# Tuning a nanobody against MepB

The target is the MepB protein from Sphingobacterium.

Target sequence: MIKELKQLGEILSKNITNLTEDKDCAGYFGFNFQLDQRNIKFRKAKITPTKVGQFVTLWKRDAQGQTTAFTADDAIDYYIIAAEQEPHAGLFVFPKQVLIDRQILTTAQKEGKRGFRVYPDWSITQNKQATQSKNWQGQYFIDLRIPTQEIKEKLTAILQMS

Starting nanobody, numbered sequentially along the chain: EVQLVESGGGLVQPGGSLRLSCAASGRTSSITEMAWYRQAPGKGRELVAGINEFGDTDYADSVKGRFTISRDNAKNTLYLQMNSLRPEDTAVYYCVAFVPVYTGPYAVYSKWYKYWGQGTLVTVSS

Here is the predicted structure of the unmutated complex.
């Protein structure tokens, strides 16, 4: 089990169940699992050479074997995107509706994206497009270097746990 | 090894348009990102626009809405459509290709080979 998944379970005192690897996305640490009956898709983003933030792929194969964006109708409640840039580490915990609203997931009205850029709190953005993305993503970002009780409180709020 | 050849630079009046092209050859399948940089007289190089292999783009604020980066993977060619040109866009424009130093499936990339073109001059003047 990768370190981010182990941390998530330990912090929430919940078991991660039905863990499967998404081997088509192994380069971005693709996993699917359940946490307290929530269906979760996990990825880890990568550093890229020209831009601040990190890039993550988020795609599946259609019936013809072609890559396509995930959809609003997929049975996935949350998308968790890990980011690491030593000494920094964090998690984005995106509810499905947030990614629908930001046109990352395919809807009846518009095709989504097969990948997108995430901006951890430690990324210093210098243009308007990146700053706007960082601002909305920041509501769902959790710095893993803050005290464990603070992490638990934010995770609990985003995941809507009792 | 990757070779890059830019074209399309020239003299244009303010408000005009130019389209820059960059033809890539050599081991082009290893390229994960391409970009345009520019260097105005007496200034350092600055990123203008970048595009990755999945079509994710980003732009400097000074060019957003006026410039469009695109990539034709079949032709191994990078483009920069420059509209509504201003005198402050005057610079030598460079095409850059990035190849990761380490490409294992679990690698978080931190180092890149950079391949630069020789540049093409864009002058925006009356």
């Amino acid at each position: 089990m990768i370190k981010e998944l182990k941390q998530l379970g330990e912090i929430l005192s919940k078991n991660i169940t039905n863990l499967t690897e998404d081997k088509d996305c192994a380069g971005y640490f693709g996993f699917n699992f359940q946490l307290d009956q929530r269906n979760i898709k996990f990825r880890k983003a990568k550093i890229t050479p020209t831009k601040v933030g990190q890039f993550v792929t988020l795609w599946k194969r259609d019936a013809q074997g072609q890559t396509t964006a995930f959809t609003a109708d997929d049975a996935i409640d949350y998308y968790i995107i890990a980011a690491e840039q030593e000494p920094h580490a964090g998690l984005f915990v995106f509810p499905k509706q947030v990614l629908i609203d930001r046109q990352i997931l395919t809807t009846a009205q518009k095709e989504g994206k097969r990948g997108f850029r995430v901006y951890p709190d430690w990324s210093i953005t210098q243009n308007k497009q990146a700053t706007q993305s960082k601002n909305w993503q920041g509501q769902y970002f959790i710095d893993l270097r803050i005290p464990t009780q603070e992490i638990k409180e934010k995770l609990t709020a985003i995941l809507q746990m009792s | 090894e990757v070779q890059l050849v830019e074209s399309g630079g020239g003299l244009v009046q303010p408000g005009g348009s130019l389209r820059l092209s960059c033809a890539a050859s050599g081991r082009t399948s290893s390229i994960t990102e391409m970009a345009w940089y520019r260097q105005a007289p007496g200034k350092g190089r600055e990123l203008v626009a970048g595009i990755n292999e999945f079509g994710d783009t980003d732009y400097a604020d000074s060019v957003k809405g006026r410039f469009t980066i695109s990539r034709d993977n079949a032709k191994n060619t990078l483009y920069l459509q420059m509209n509504s040109l201003r005198p402050e866009d005057t610079a030598v424009y460079y095409c850059v290709a990035f190849v990761p130093v380490y490409t294992g499936p679990y690698a978080v990339y931190s180092k890149w080979y950079k391949y630069w073109g020789q540049g093409t001059l864009v002058t925006v003047s009356s």

The structures and binding effects here are computed predictions, so experiments might show something different.

## Trial 1

In the nanobody, Phe54 touches target Phe55 and Thr57, Asp56 forms salt bridges with target Lys51 and Arg117, Tyr59 makes a backbone hydrogen bond to target Asn127, and Phe98 rests on target Pro49 and Thr50. What do Phe54→Tyr, Asp56→Gln, Tyr59→Asn and Phe98→His do together?

They are expected to reduce affinity, so the starting design remains the template. No reliable pose emerges. Removing the charge at 56 may contribute, but no swap is isolated.

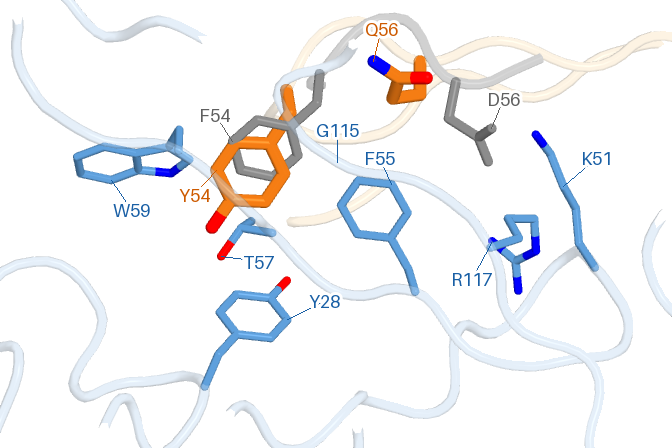
Phe54→Tyr and Asp56→Gln (old side chains gray, new orange) near target Lys51, Phe55, Thr57 and Arg117 (blue). Throughout, dashed lines are the polar contacts of just the one model drawn; some don't hold up in repeat predictions, and the text doesn't count them.

## Trial 2

Binder Asp58 touches target Lys51 and, like Tyr59, hydrogen-bonds to target Asn127. What follows from Asp58→Asn with Tyr59→Lys?

The variant is predicted to bind more tightly and becomes the template. Asn58 keeps the lysine contact and hydrogen-bonds to the backbone of target Thr50, while Lys59 has no lasting contact. Binder Val108 also reaches target Lys44. An amide can donate a hydrogen bond where a carboxylate cannot, which may help, though either swap could be responsible.

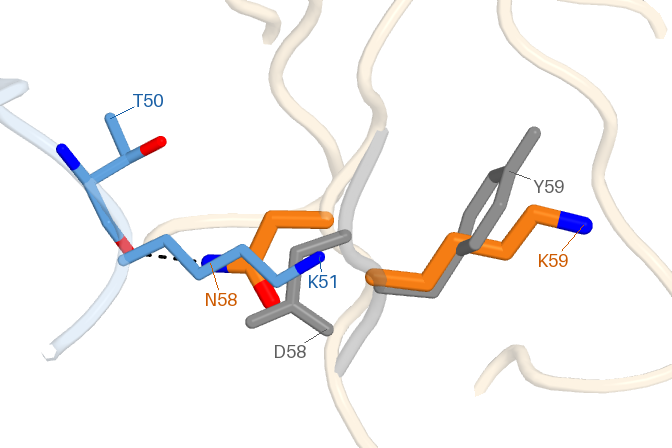
Asp58→Asn and Tyr59→Lys with target Thr50 and Lys51, the old binder overlaid on the new pose.

## Trial 3

Binder Asp56 pairs with target Lys51 and Arg117 and lies against target Phe55. Does Asp56→Glu matter?

This swap is expected to enhance affinity greatly, and it joins the template. Glu56 keeps those contacts and also packs against target Lys51. Its extra methylene probably lets the carboxylate sit more comfortably between the two positive charges.

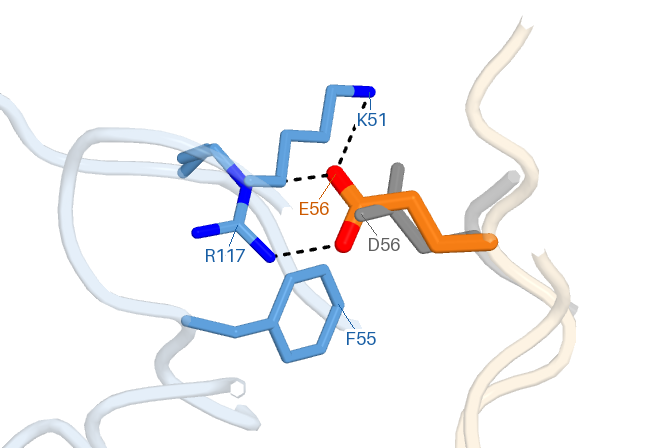
Asp56→Glu with target Lys51, Phe55 and Arg117.

## Trial 4

Binder Glu53 has no steady partner, while Phe54 touches target Tyr28, Thr48, Phe55 and Thr57. How do Glu53→Asp and Phe54→Tyr fare?

The design is predicted to bind much more weakly, and the template stands. Tyr54 hydrogen-bonds to target Tyr28 and Lys46 but leaves both threonines, and binder Glu56 stops packing against target Lys51. The hydroxyl may displace the ring, although the shorter acid at 53 could also matter.

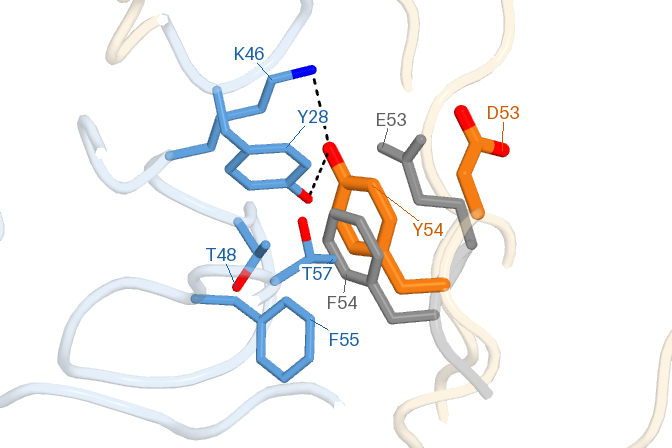
Phe54→Tyr and Glu53→Asp with target Tyr28, Lys46, Thr48, Phe55 and Thr57.

## Trial 5

Binder Glu56 bridges target Lys51 and Arg117, and Tyr109 grazes target Ile47. What happens with Glu56→Asp and Tyr109→Leu?

The pair is expected to reduce affinity sharply and is dropped. Leu109 packs against target Ile47, but binder Tyr106 and Val108 lose contacts. Asp56 retains both salt bridges without the lysine packing. Given trial 3, the shortened acid is the likely main cause.

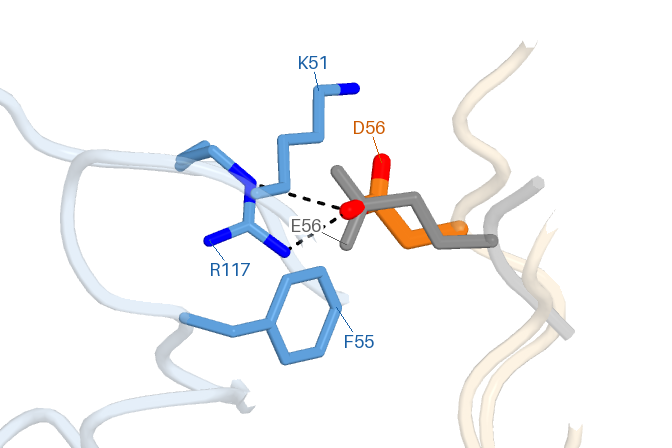
Glu56→Asp with target Lys51, Phe55 and Arg117.

## Trial 6

Neither Gly55 nor Tyr102 of the binder consistently touches the target. What comes of Gly55→Asp and Tyr102→Pro?

Tighter binding is predicted, and both swaps enter the template. Neither new residue makes a steady contact. Elsewhere, binder Asn58 gains another hydrogen bond to target Thr50, while binder Val108 leaves target Ile47. These contacts do not clearly explain the gain, which might reflect loop shape.

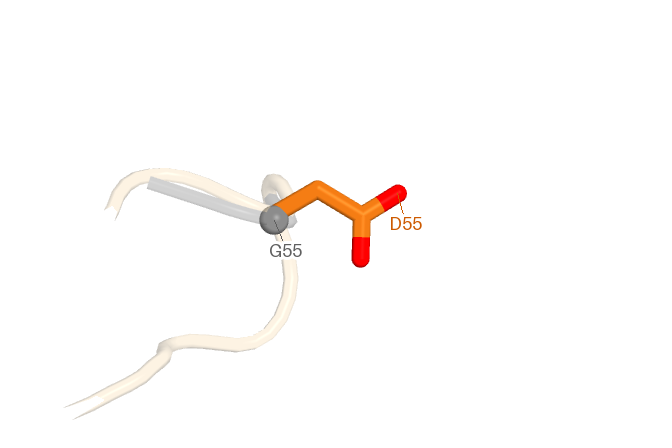
Gly55→Asp, with no target residue close enough to draw.

## Trial 7

Binder Glu56 pairs with target Lys51 and Arg117, Asn58 hydrogen-bonds to target Thr50, Tyr106 contacts target Phe29 and Lys44, and Tyr109 brushes target Ile47. What is the effect of Glu56→Trp, Asn58→Tyr, Tyr106→Met and Tyr109→Leu?

Far weaker binding is predicted, so none is kept. The binder cannot be placed with confidence. Bulky rings at 56 and 58 plausibly disrupt the polar contacts, but the four effects cannot be separated.

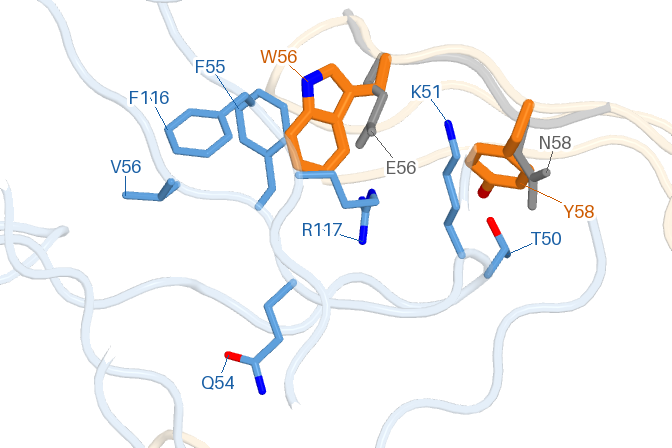
Glu56→Trp and Asn58→Tyr, overlaid on the template's pose, near target Thr50, Lys51, Phe55 and Arg117.

## Trial 8

Binder Phe54 sits against target Tyr28, Thr48, Phe55 and Thr57. What does Phe54→Leu do?

It is expected to reduce affinity greatly, so phenylalanine stays. Leu54 reaches only target Phe55 and Thr57, and binder Asn58 loses a hydrogen bond to target Thr50. Hydrophobicity alone seems insufficient, as this surface apparently suits a broad, flat ring.

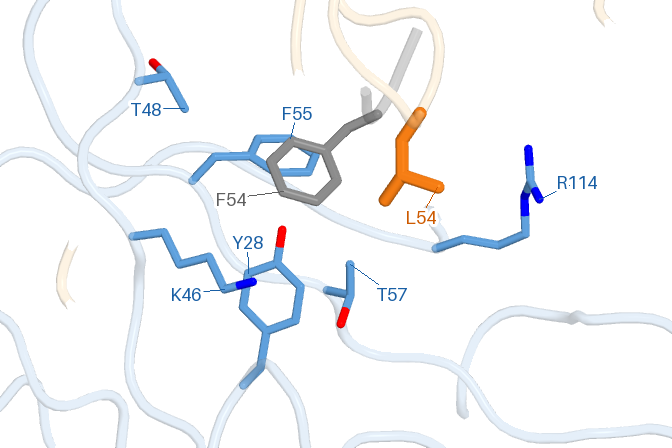
Phe54→Leu near target Tyr28, Thr48, Phe55 and Thr57.

## Trial 9

Binder Tyr106 leans on target Phe29 and makes a backbone hydrogen bond to target Lys44. How does Tyr106→Ile compare?

Predicted affinity is about the same, and the template is unchanged. Ile106 still touches target Phe29 but lacks the hydrogen bond, suggesting that nonpolar contact is enough here.

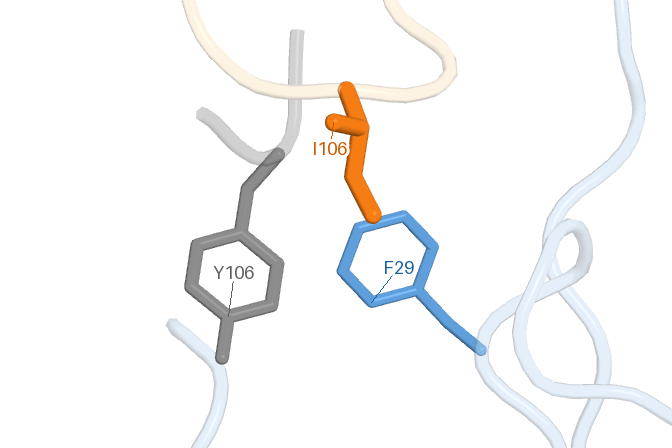
Tyr106→Ile beside target Phe29, the old binder overlaid on the new pose.

## Trial 10

Binder Asn52 skims target Thr48 and Arg117, Tyr106 contacts target Phe29 and Lys44, Ala107 has no steady partner, and Tyr109 grazes target Ile47. What results from Asn52→Ile, Tyr106→Phe, Ala107→Val and Tyr109→Val?

Together they are expected to enhance affinity, and all four join the template. Ile52 packs against target Thr48 and Phe55, and Phe106 against target Ile2 and Phe29, while the valines make little contact. Binder Glu53 gains packing and a hydrogen bond with target Tyr28, though binder Phe54 and Glu56 each lose a packing contact. Better nonpolar coverage may explain the gain, but no single swap can be credited.

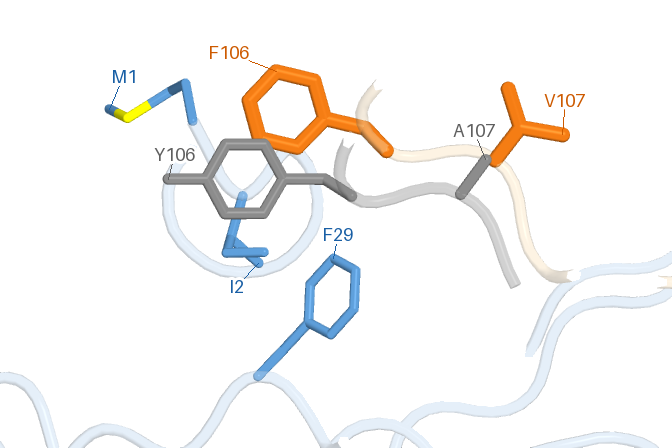
Tyr106→Phe and Ala107→Val with target Met1, Ile2 and Phe29.

## Trial 11

Binder Ile52 touches target Thr48 and Phe55, Glu56 bridges target Lys51 and Arg117, Phe98 covers target Pro49 and Thr50, and Phe106 meets target Ile2 and Phe29. What about Ile52→Phe, Glu56→Arg, Phe98→Tyr and Phe106→Met?

This variant is predicted to bind far more weakly and is set aside. It adopts a different pose, around target Ile146, Pro147 and Thr148. Arg56 would face two positive charges at the original site, so repulsion is a plausible contributor.

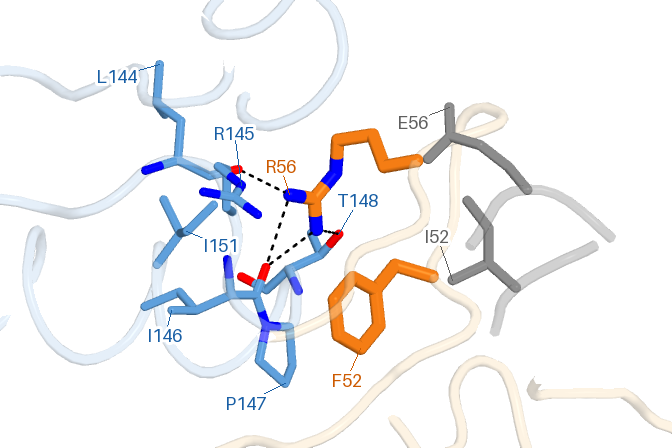
Glu56→Arg and Ile52→Phe near target Leu144, Ile146, Pro147 and Thr148, the old binder overlaid on the new pose.

## Trial 12

Binder Glu33 hydrogen-bonds to target Thr50, and Glu53 to target Tyr28. Glu56 pairs with target Lys51 and Arg117, while Val108 touches target Lys44 and Ile47. How do Glu33→Trp, Glu53→Ile, Glu56→Asp and Val108→Tyr affect binding?

They are expected to reduce affinity steeply, leaving the template as it is. No dependable pose is found. Losing two hydrogen-bonding side chains probably compounds the cost of a shorter acid at 56.

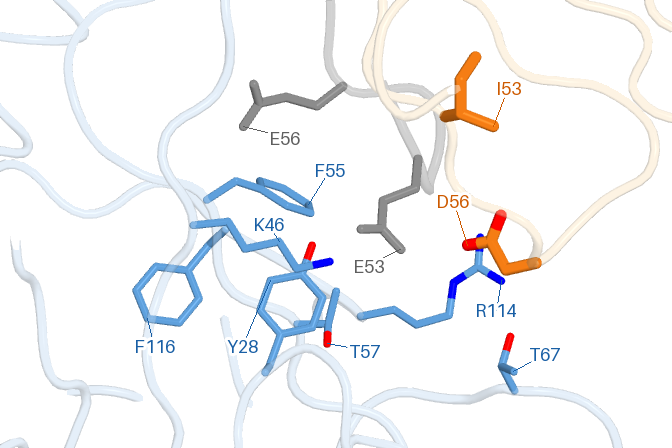
Glu56→Asp and Glu53→Ile, overlaid on the template's pose, near target Tyr28, Lys46 and Phe55.

## Trial 13

Binder Trp112 lies across target Ile47, Thr48 and Pro49. What does Trp112→Arg change?

Much weaker binding is predicted, so tryptophan is retained. The variant has no trustworthy pose. A flexible, charged side chain probably cannot replace the wide indole face against this largely nonpolar stretch.

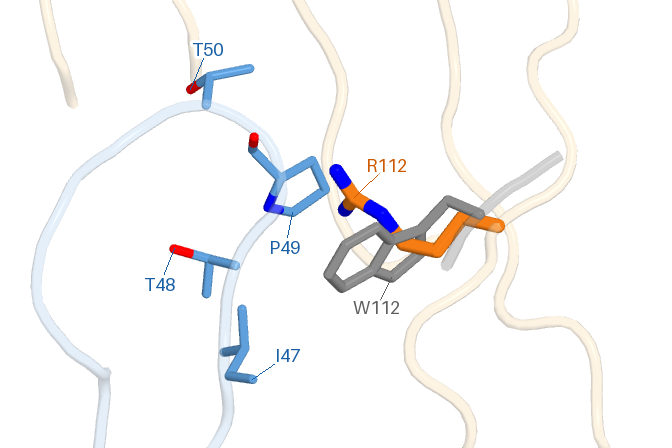
Trp112→Arg, overlaid on the template's pose, with target Ile47, Thr48, Pro49 and Thr50.

## Trial 14

Binder Phe98 rests on target Pro49 and Thr50. How does Phe98→Tyr fare?

Expected affinity is essentially unchanged, and the template keeps phenylalanine. Tyr98 touches the same residues, so the ring appears to do the work while the hydroxyl is tolerated.

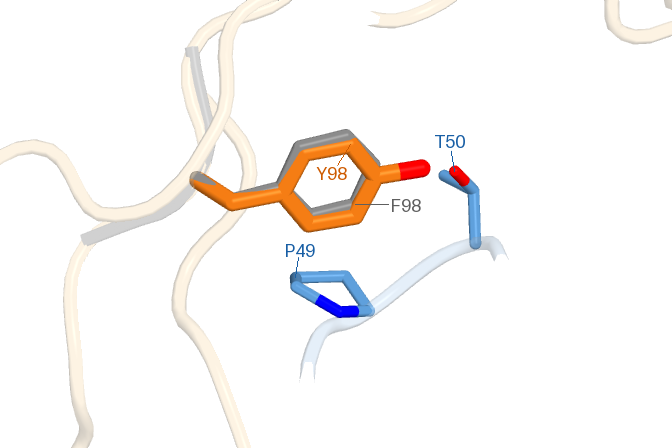
Phe98→Tyr with target Pro49 and Thr50.

## Trial 15

Binder Glu53 hydrogen-bonds to target Tyr28 and packs against it and target Phe55. What follows from Glu53→Tyr?

The variant is predicted to bind more weakly and is not adopted. Tyr53 only brushes the two rings, and the hydrogen bond disappears. The stiffer, bulkier side chain probably cannot match glutamate's geometry.

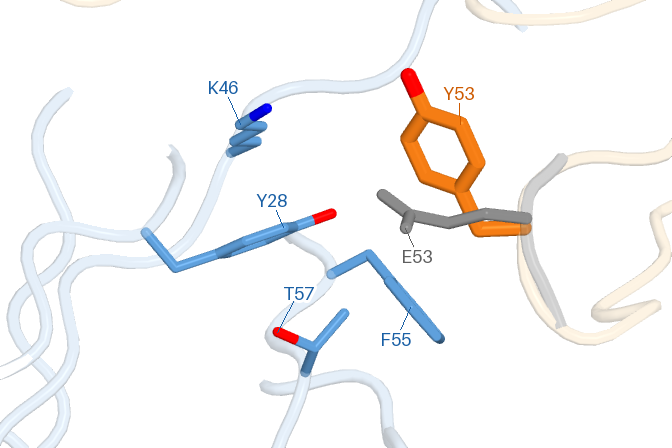
Glu53→Tyr with target Tyr28, Lys46, Phe55 and Thr57.

## What MepB wants from a binder

The best design comes from trial 10 and also carries the swaps of trials 2, 3 and 6. It is predicted to bind far more tightly than the starting nanobody, with a confidently modelled interface.

Final sequence: EVQLVESGGGLVQPGGSLRLSCAASGRTSSITEMAWYRQAPGKGRELVAGIIEFDETNKADSVKGRFTISRDNAKNTLYLQMNSLRPEDTAVYYCVAFVPVPTGPFVVVSKWYKYWGQGTLVTVSS

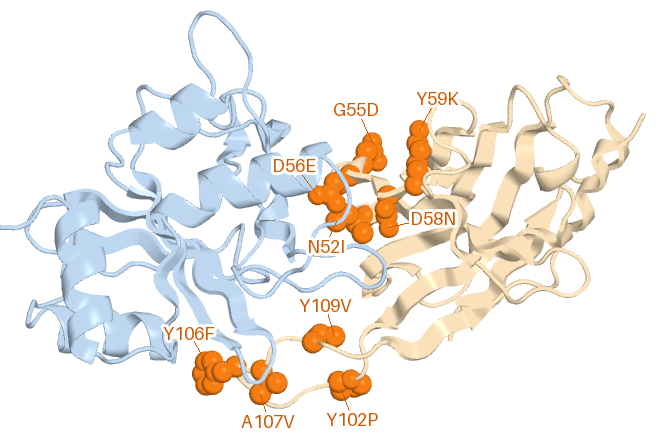
The final complex, with the target pale blue, the binder pale orange and side chains that differ from the start as orange spheres.

The predictions favor a binder that covers the target loop from Ile47 to Lys51. Binder Trp112 and either phenylalanine or tyrosine at 98 supply aromatic faces, while binder Glu33 and Asn58 hydrogen-bond to target Thr50. The clearest gain comes from glutamate at binder position 56, reaching target Lys51 and Arg117.

Nearby, they favor binder Glu53 against target Tyr28, and binder Phe54, which ends up against target Thr57, Trp59 and Arg114. Nonpolar binder residues at 52, 106 and 108 complete the packing, with some freedom at 106.

In the binder, the predictions argue against shortening the acid at 56, leucine at 54, tyrosine at 53 and arginine at 112. Removing or reversing the charge at 56 and placing tyrosine at 54 also look unfavorable, although these appear only alongside other swaps.